# Substitutions in a minibinder against an OmpA family protein

The starting design was a 64-residue minibinder, with an N-terminal loop and two helices lying against an OmpA family protein from Pasteurellaceae. All structures and binding outcomes described here were predicted by computer, and none was measured.

Target: MKKLLLSSIVILLTACTSNVYRNVSCAKCGAVAEEINLSADALFKFDKYKLKDLLSEGRVTLDELSEKLISGYTQVQAIELIGHTDRLGNKTYNERLGLNRAKTVRSYLLSHGVDADISVDSKGETEPVTNGCHNLKSPKETRDGRSMSRASDKLRACLQPDRRVVVKVYGIKKVQECKKPNNN

Starting design: VDGRLIELTPKESFELLLELRERYARLVARNGGKVSPKRREAFRAFIAALLEAAREYLEEKRAQ

Predicted structure:
Amino acid sequence: MKKLLLSSIVILLTACTSNVYRNVSCAKCGAVAEEINLSADALFKFDKYKLKDLLSEGRVTLDELSEKLISGYTQVQAIELIGHTDRLGNKTYNERLGLNRAKTVRSYLLSHGVDADISVDSKGETEPVTNGCHNLKSPKETRDGRSMSRASDKLRACLQPDRRVVVKVYGIKKVQECKKPNNN
Amino acid sequence: VDGRLIELTPKESFELLLELRERYARLVARNGGKVSPKRREAFRAFIAALLEAAREYLEEKRAQ
Repeated sequence: MKKLLLSSIVILLTACTSNVYRNVSCAKCGAVAEEINLSADALFKFDKYKLKDLLSEGRVTLDELSEKLISGYTQVQAIELIGHTDRLGNKTYNERLGLNRAKTVRSYLLSHGVDADISVDSKGETEPVTNGCHNLKSPKETRDGRSMSRASDKLRACLQPDRRVVVKVYGIKKVQECKKPNNN
Repeated sequence: VDGRLIELTPKESFELLLELRERYARLVARNGGKVSPKRREAFRAFIAALLEAAREYLEEKRAQ
């Protein structure tokens, strides 16, 4: 019948649960939440979001991320991808740009073997991380919602850290972080 | 690529797993109850690890 399949399934379950139980004295190697910031300027051509618009540096970054998610965790259960922009330009456009960039990263990860529940979201320009750019001049914004075509290069460069895709990973890290402390 | 690990207490780890279990249940329901054998086995291992974390949380509370 299927005794060999049952033995293989039991061996696989036993190996996973046996490693967990045999390393249970190191319970600190459990659930992990990790936050990874990806520069949008490193991932995409300016103001772009499609797979074809990924920079070569961007593809290298996403390959490294895929490898980390596949091999650097015992198990990844969920991933949240959150697009962020700077404050320049139209708020509704920026929310959509952030969302589309997160969707492209999701598509890339799935196509590269990441097996997890991957959700996407966008905060647009509402969650900046920069704080020192207010002294730089920018063009006056217009009331028509298309205000930021001519922001100065200095201001745009200062705001670069706000242009990002945040990756939140929820899973289990490998037991090596629970090494016995007898080698401390 | 390097990230910032968010340190979780045993209580936070248990609560996180409960949320992830609910997300997994919704995923399974959306797929008509079909889940690959590999994903089902991975989920069982994940649940076992989180139950161990929950047990440590309760033991930590008793020791205090």

The binder's loop ran along a target strand, with Gly3, Arg4 and Ile6 hydrogen-bonding to target Glu34, Glu35 and Ala33, respectively. From the binder's helices, Leu16 and Leu20 rested on target Tyr170, and Phe46 on target Gln77 and Ile172. Binder Arg23 formed salt bridges with target Glu80 and Asp117, as did binder Arg39 with target Asp115.

Each design was made from, and compared with, the best one so far, called the template.

## Design 1: I6L and R23Y

With I6L and R23Y, the design was expected to be a weaker binder than the starting template. It could not be placed reliably on the target. Leucine keeps the greasy character of Ile6, but tyrosine lacks the positive charge that paired Arg23 with target Glu80 and Asp117, making that the more suspect substitution.

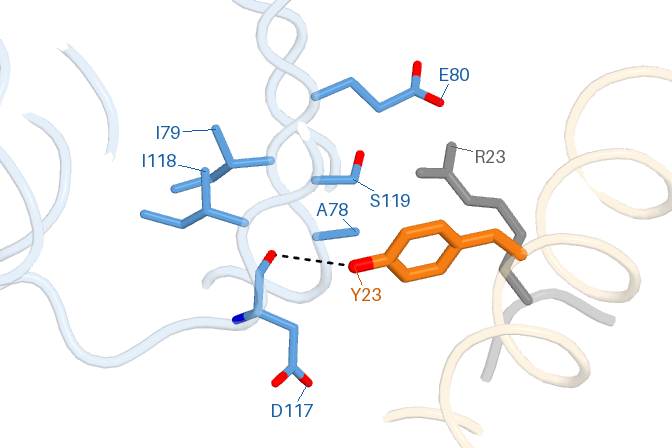
R23Y near target Glu80 and Asp117, with the old side chain in gray, the new one in orange and target residues in blue. Dashes in these pictures mark polar contacts in a single prediction; only those that persist from model to model count as bonds in the text.

## Design 2: R4T and R23M

R4T with R23M was predicted to give a weaker binder. Its position on the target was uncertain. Neutral threonine cannot replace Arg4's salt bridge to target Glu35, and methionine offers much of Arg23's length without its charge. Both designs so far had removed Arg23, suggesting that its charge mattered, though neither tested it alone.

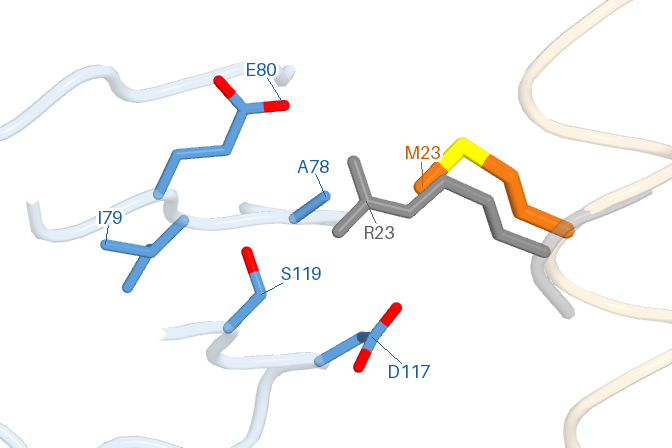
R23M near target Glu80 and Asp117, with the variant laid onto the template's pose.

## Design 3: L5I and F46Y

A stronger binder was expected from L5I and F46Y, and this design became the template. Ile5 lay against target Glu34 as leucine had, while Tyr46 only grazed target Gln77 and Ile172. Elsewhere, binder Arg23 settled against target Asp117, and binder Arg26 gained a salt bridge to it. Isoleucine's branched side chain favors an extended backbone, which may suit a loop beside a strand, but the contacts did not show which substitution helped.

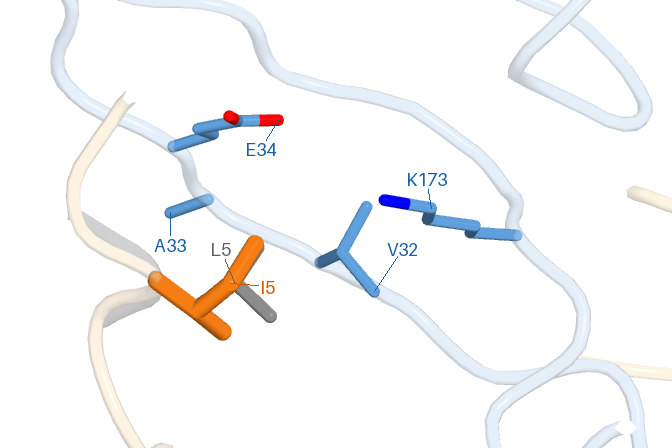
L5I beside target Val32, Ala33, Glu34 and Lys173.

## Design 4: I47T and A54S

I47T and A54S left predicted binding about the same, so the template stayed. Neither position in the second helix held a lasting contact with the target before or after, which probably explains why small polar side chains were tolerated.

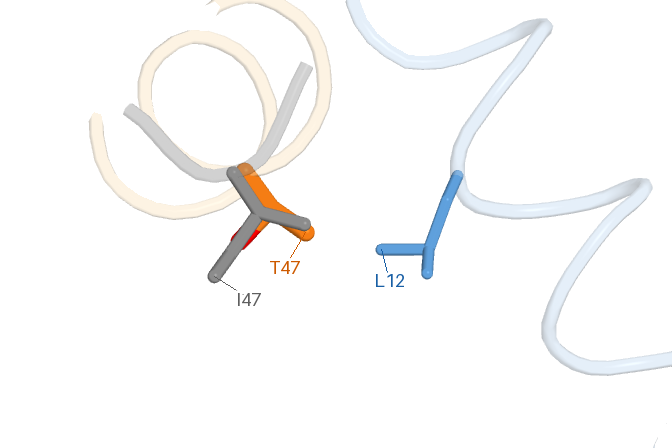
I47T and target Leu12, with the old binder laid onto the new pose.

## Design 5: L16H and A45T

The design carrying L16H and A45T was expected to be a much weaker binder. No dependable arrangement of the complex emerged. Leu16 had provided a nonpolar surface for the ring of target Tyr170, and polar histidine may suit that spot poorly. Ala45 had only brushed target Ile172, although threonine is less comfortable in a helix and could have contributed.

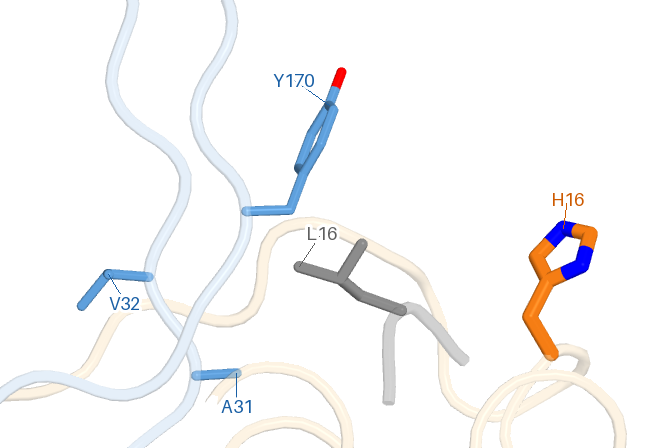
L16H near target Ala31, Val32 and Tyr170, with the variant laid onto the template's pose.

## Design 6: R26H and L27M

R26H and L27M made for a weaker binder in the prediction. Arg26 had formed a salt bridge with target Asp117, and Leu27 had leaned on target Ala116 and Asp117. Neither the shorter, mostly uncharged histidine nor the flexible methionine kept hold of the target. Binder Arg23 also lost its close fit against target Asp117, so a looser grip on this acidic loop was a plausible cause.

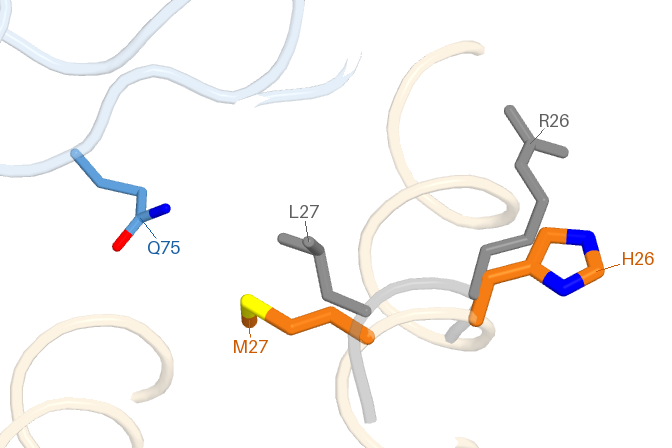
R26H and L27M with target Gln75, the old binder laid onto the new pose.

## Design 7: G3R and I6N

Combining G3R with I6N was expected to produce a far weaker binder. The prediction found no convincing placement for it. Both original residues had made backbone hydrogen bonds to the target strand, Gly3 with Glu34 and Ile6 with Ala33. Arginine cannot adopt all of glycine's backbone shapes, and asparagine gives up isoleucine's nonpolar surface, so either could have unsettled the pairing.

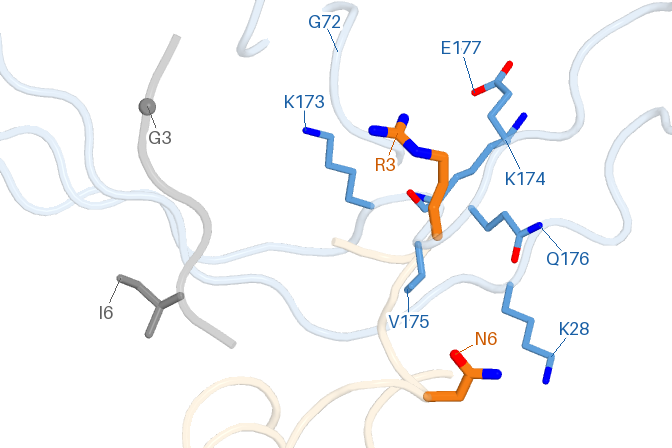
G3R and I6N with target Lys28, Gly72 and Lys173 through Glu177, the variant laid onto the template's pose.

## Design 8: I6L and E41S

After I6L and E41S, the design was expected to be neither a stronger nor a weaker binder, and the template was kept. Leu6 preserved both the backbone hydrogen bond and the snug contact with target Ala33. Position 41 stayed off the interface. Leucine's acceptability here pointed further toward R23Y as the trouble in design 1.

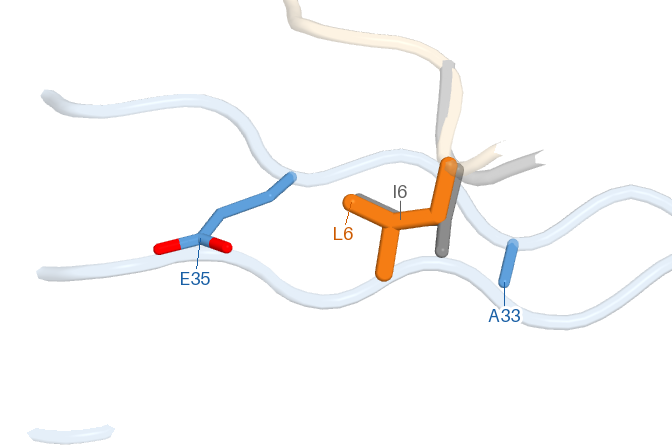
I6L beside target Ala33 and Glu35.

## Design 9: L16Y and Y46F

A much weaker binder was predicted for L16Y with Y46F. How it would sit on the target was unresolved. Phe46 had been accommodated in the starting design, so suspicion fell mainly on Tyr16, whose large ring may not fit where leucine met target Tyr170.

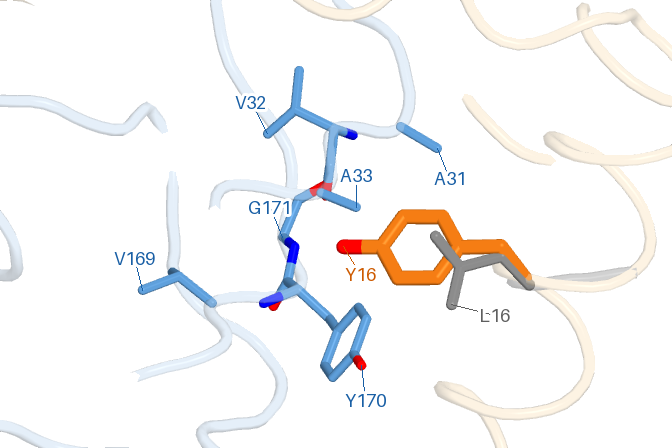
L16Y near target Ala31, Val32 and Tyr170, with the variant laid onto the template's pose.

## Design 10: L20M and E41K

L20M and E41K yielded what was expected to be a much stronger binder, and both entered the template. Leu20 had touched target Gln77 and Tyr170, whereas Met20 lay against target Ala78 and Tyr170. The binder shifted, with Tyr46 gaining contact with target Ala31 and a hydrogen bond to the backbone of target Val32, while Arg26 lost its salt bridge.

Methionine's flexible chain may have allowed this new seating. Lys41 made no persistent target contact, but an effect of its reversed charge could not be excluded.

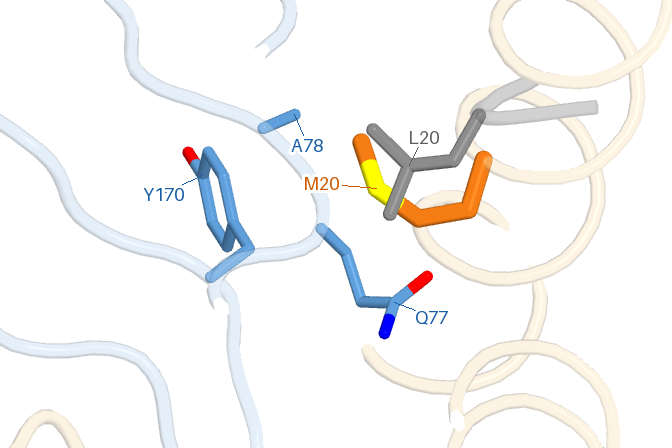
L20M among target Gln77, Ala78 and Tyr170.

## Design 11: I5K and L16G

With I5K and L16G, the expectation was a far weaker binder. Ile5 had nestled against target Val32 and Glu34, but Lys5 merely skimmed target Ala33 and Glu34 despite the nearby negative charge. Gly16, which has no side chain and tends to destabilize helices, lost target Tyr170. The binder shifted, probably because these nonpolar supports were gone.

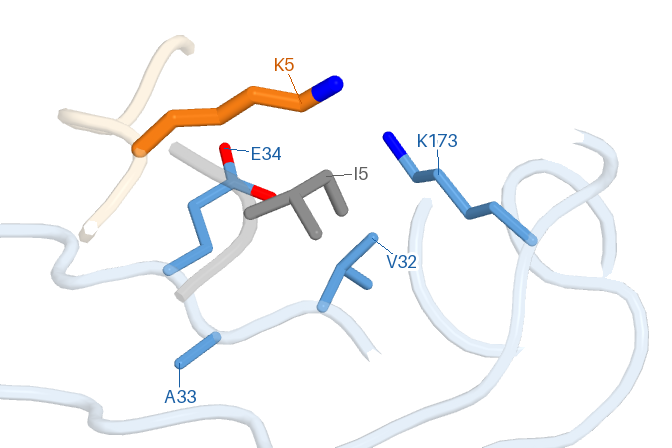
I5K beside target Val32, Ala33, Glu34 and Lys173.

## Design 12: G3V and Y46T

G3V plus Y46T was expected to be a much weaker binder. The complex had no trustworthy arrangement. Tyr46 had by now spanned target Ala31, Gln77 and Tyr170 through Ile172 while hydrogen-bonding to target Val32. Threonine also carries a hydroxyl but has far less reach. Valine may additionally have strained the loop where Gly3 bonded to target Glu34.

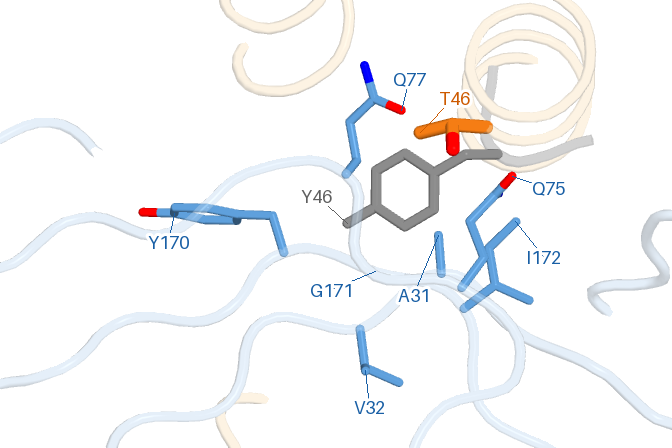
Y46T among target Ala31, Val32, Gln77, Tyr170 and Ile172.

## Design 13: V1K and R4H

Little change in binding was predicted for V1K and R4H, and neither was carried forward. Val1 had rested on target Thr61, Glu64 and Leu65, while Lys1 made only glancing contacts nearby. His4 lost the salt bridge to target Glu35 but retained the backbone hydrogen bond. Both original side chains thus seemed dispensable, although a new salt bridge from binder Lys38 to target Asp115 may have compensated.

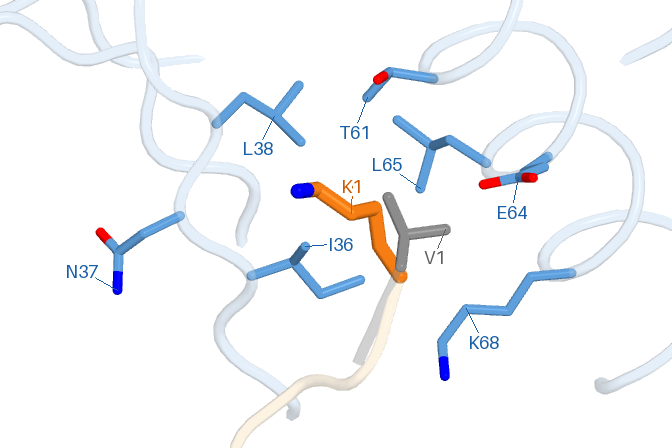
V1K near target Ile36, Thr61, Glu64, Leu65 and Lys68.

## Design 14: R4N and F43W

R4N and F43W were expected to make a far weaker binder. Like histidine, Asn4 kept only the backbone hydrogen bond to target Glu35, so the missing salt bridge seemed an insufficient explanation. Trp43 pressed against target Gln77, which Phe43 had scarcely reached, and hydrogen-bonded to it through the backbone. Its bulk may have displaced neighbors, since binder Met20 lost target Ala78 and binder Ile5 lost target Val32.

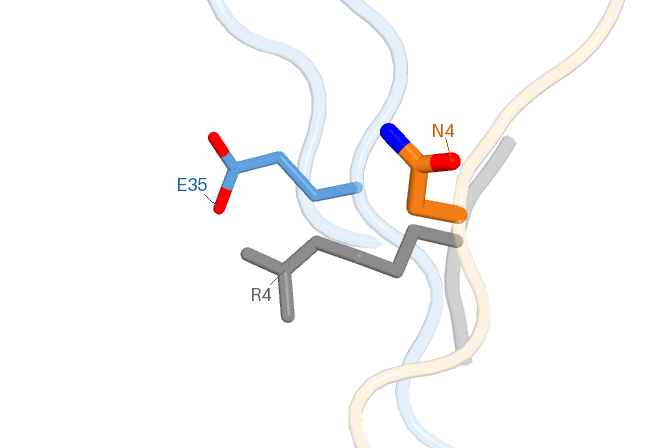
R4N beside target Glu35.

## Design 15: I6W and K38F

The prediction for I6W with K38F was a much weaker binder. Trp6 held on to target Ala33 but lost Ile6's contact with target Glu35. Phe38 lay against target Asp115, whereas lysine had lightly touched target Thr74 and Gln75. The binder shifted, and Met20 left both target Ala78 and Tyr170. Either aromatic ring may have favored this seating at the expense of central contacts.

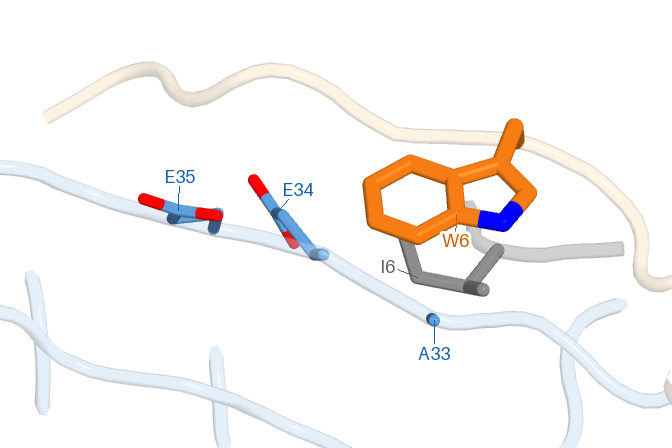
I6W beside target Ala33, Glu34 and Glu35.

## Design 16: V1L and R39L

The V1L and R39L design was expected to be a far weaker binder. It adopted a different pose, with Leu1 against target Ile36 and Leu65. Leu39 could not replace Arg39's salt bridge to target Asp115 and lost touch with the target. Since position 1 had tolerated lysine, the missing charge at position 39 was the likelier cause.

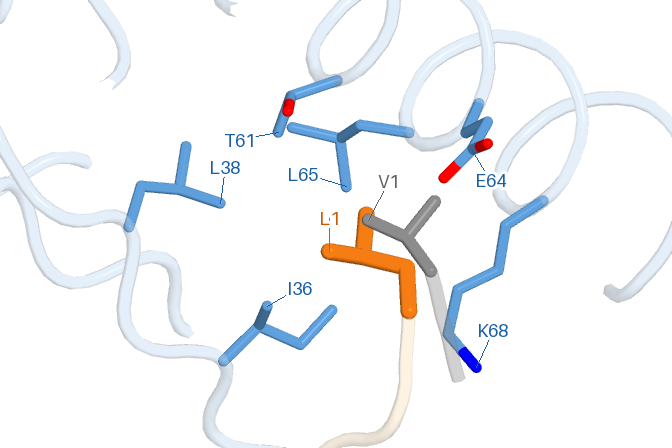
V1L near target Ile36, Glu64, Leu65 and Lys68.

## Design 17: E19D and R21K

E19D and R21K were expected to give a stronger binder, which became the template. Both preserved charge. Asp19, like the glutamate before it, sat near the similarly negative target Glu80, and position 21 remained off the interface. Binder Arg26 regained its salt bridge to target Asp117, while binder Arg23 fitted against that residue again but lost hydrogen bonds to the target backbone. The shorter aspartate might ease repulsion, though the contacts did not clearly explain the gain.

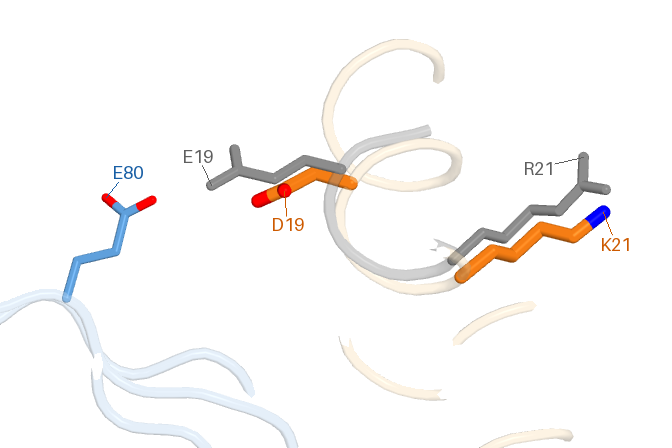
E19D and R21K, with target Glu80.

## The final design

Design 17 was the best overall, carrying L5I, E19D, L20M, R21K, E41K and F46Y. It was expected to be a much stronger binder than the starting design, and its interface was predicted with confidence.

Final design: VDGRIIELTPKESFELLLDMKERYARLVARNGGKVSPKRRKAFRAYIAALLEAAREYLEEKRAQ

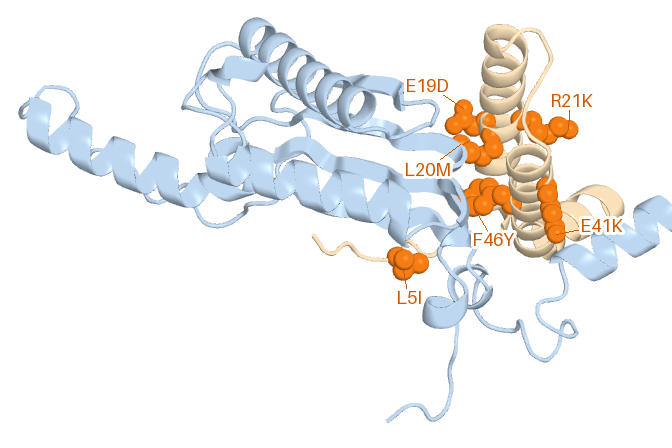
The final complex, with the target in pale blue, the binder in pale orange and side chains that differ from the start as orange spheres.

## What this target wants from a binder

Because substitutions came in pairs, the preferences at single positions remained inferences. Along the target strand from Val32 to Glu35, the predictions favored a binder loop with intact backbone hydrogen bonds, glycine at position 3, isoleucine at 5, and isoleucine or leucine at 6. Around target Tyr170, they favored binder Leu16, Met20 and Tyr46, which supplied fitted nonpolar surfaces and a hydrogen bond to the backbone of target Val32. The acidic patch of target Glu80, Asp115 and Asp117 was best met by arginines at binder positions 23, 26 and 39.

Binder positions 1, 41, 47 and 54 appeared more forgiving, and position 4 accepted histidine. The predictions argued against neutralizing the arginines facing the acidic patch, replacing Gly3 or Leu16, shrinking Tyr46 to threonine, or adding bulky rings at positions 6, 38 and 43, even where those rings made contacts of their own.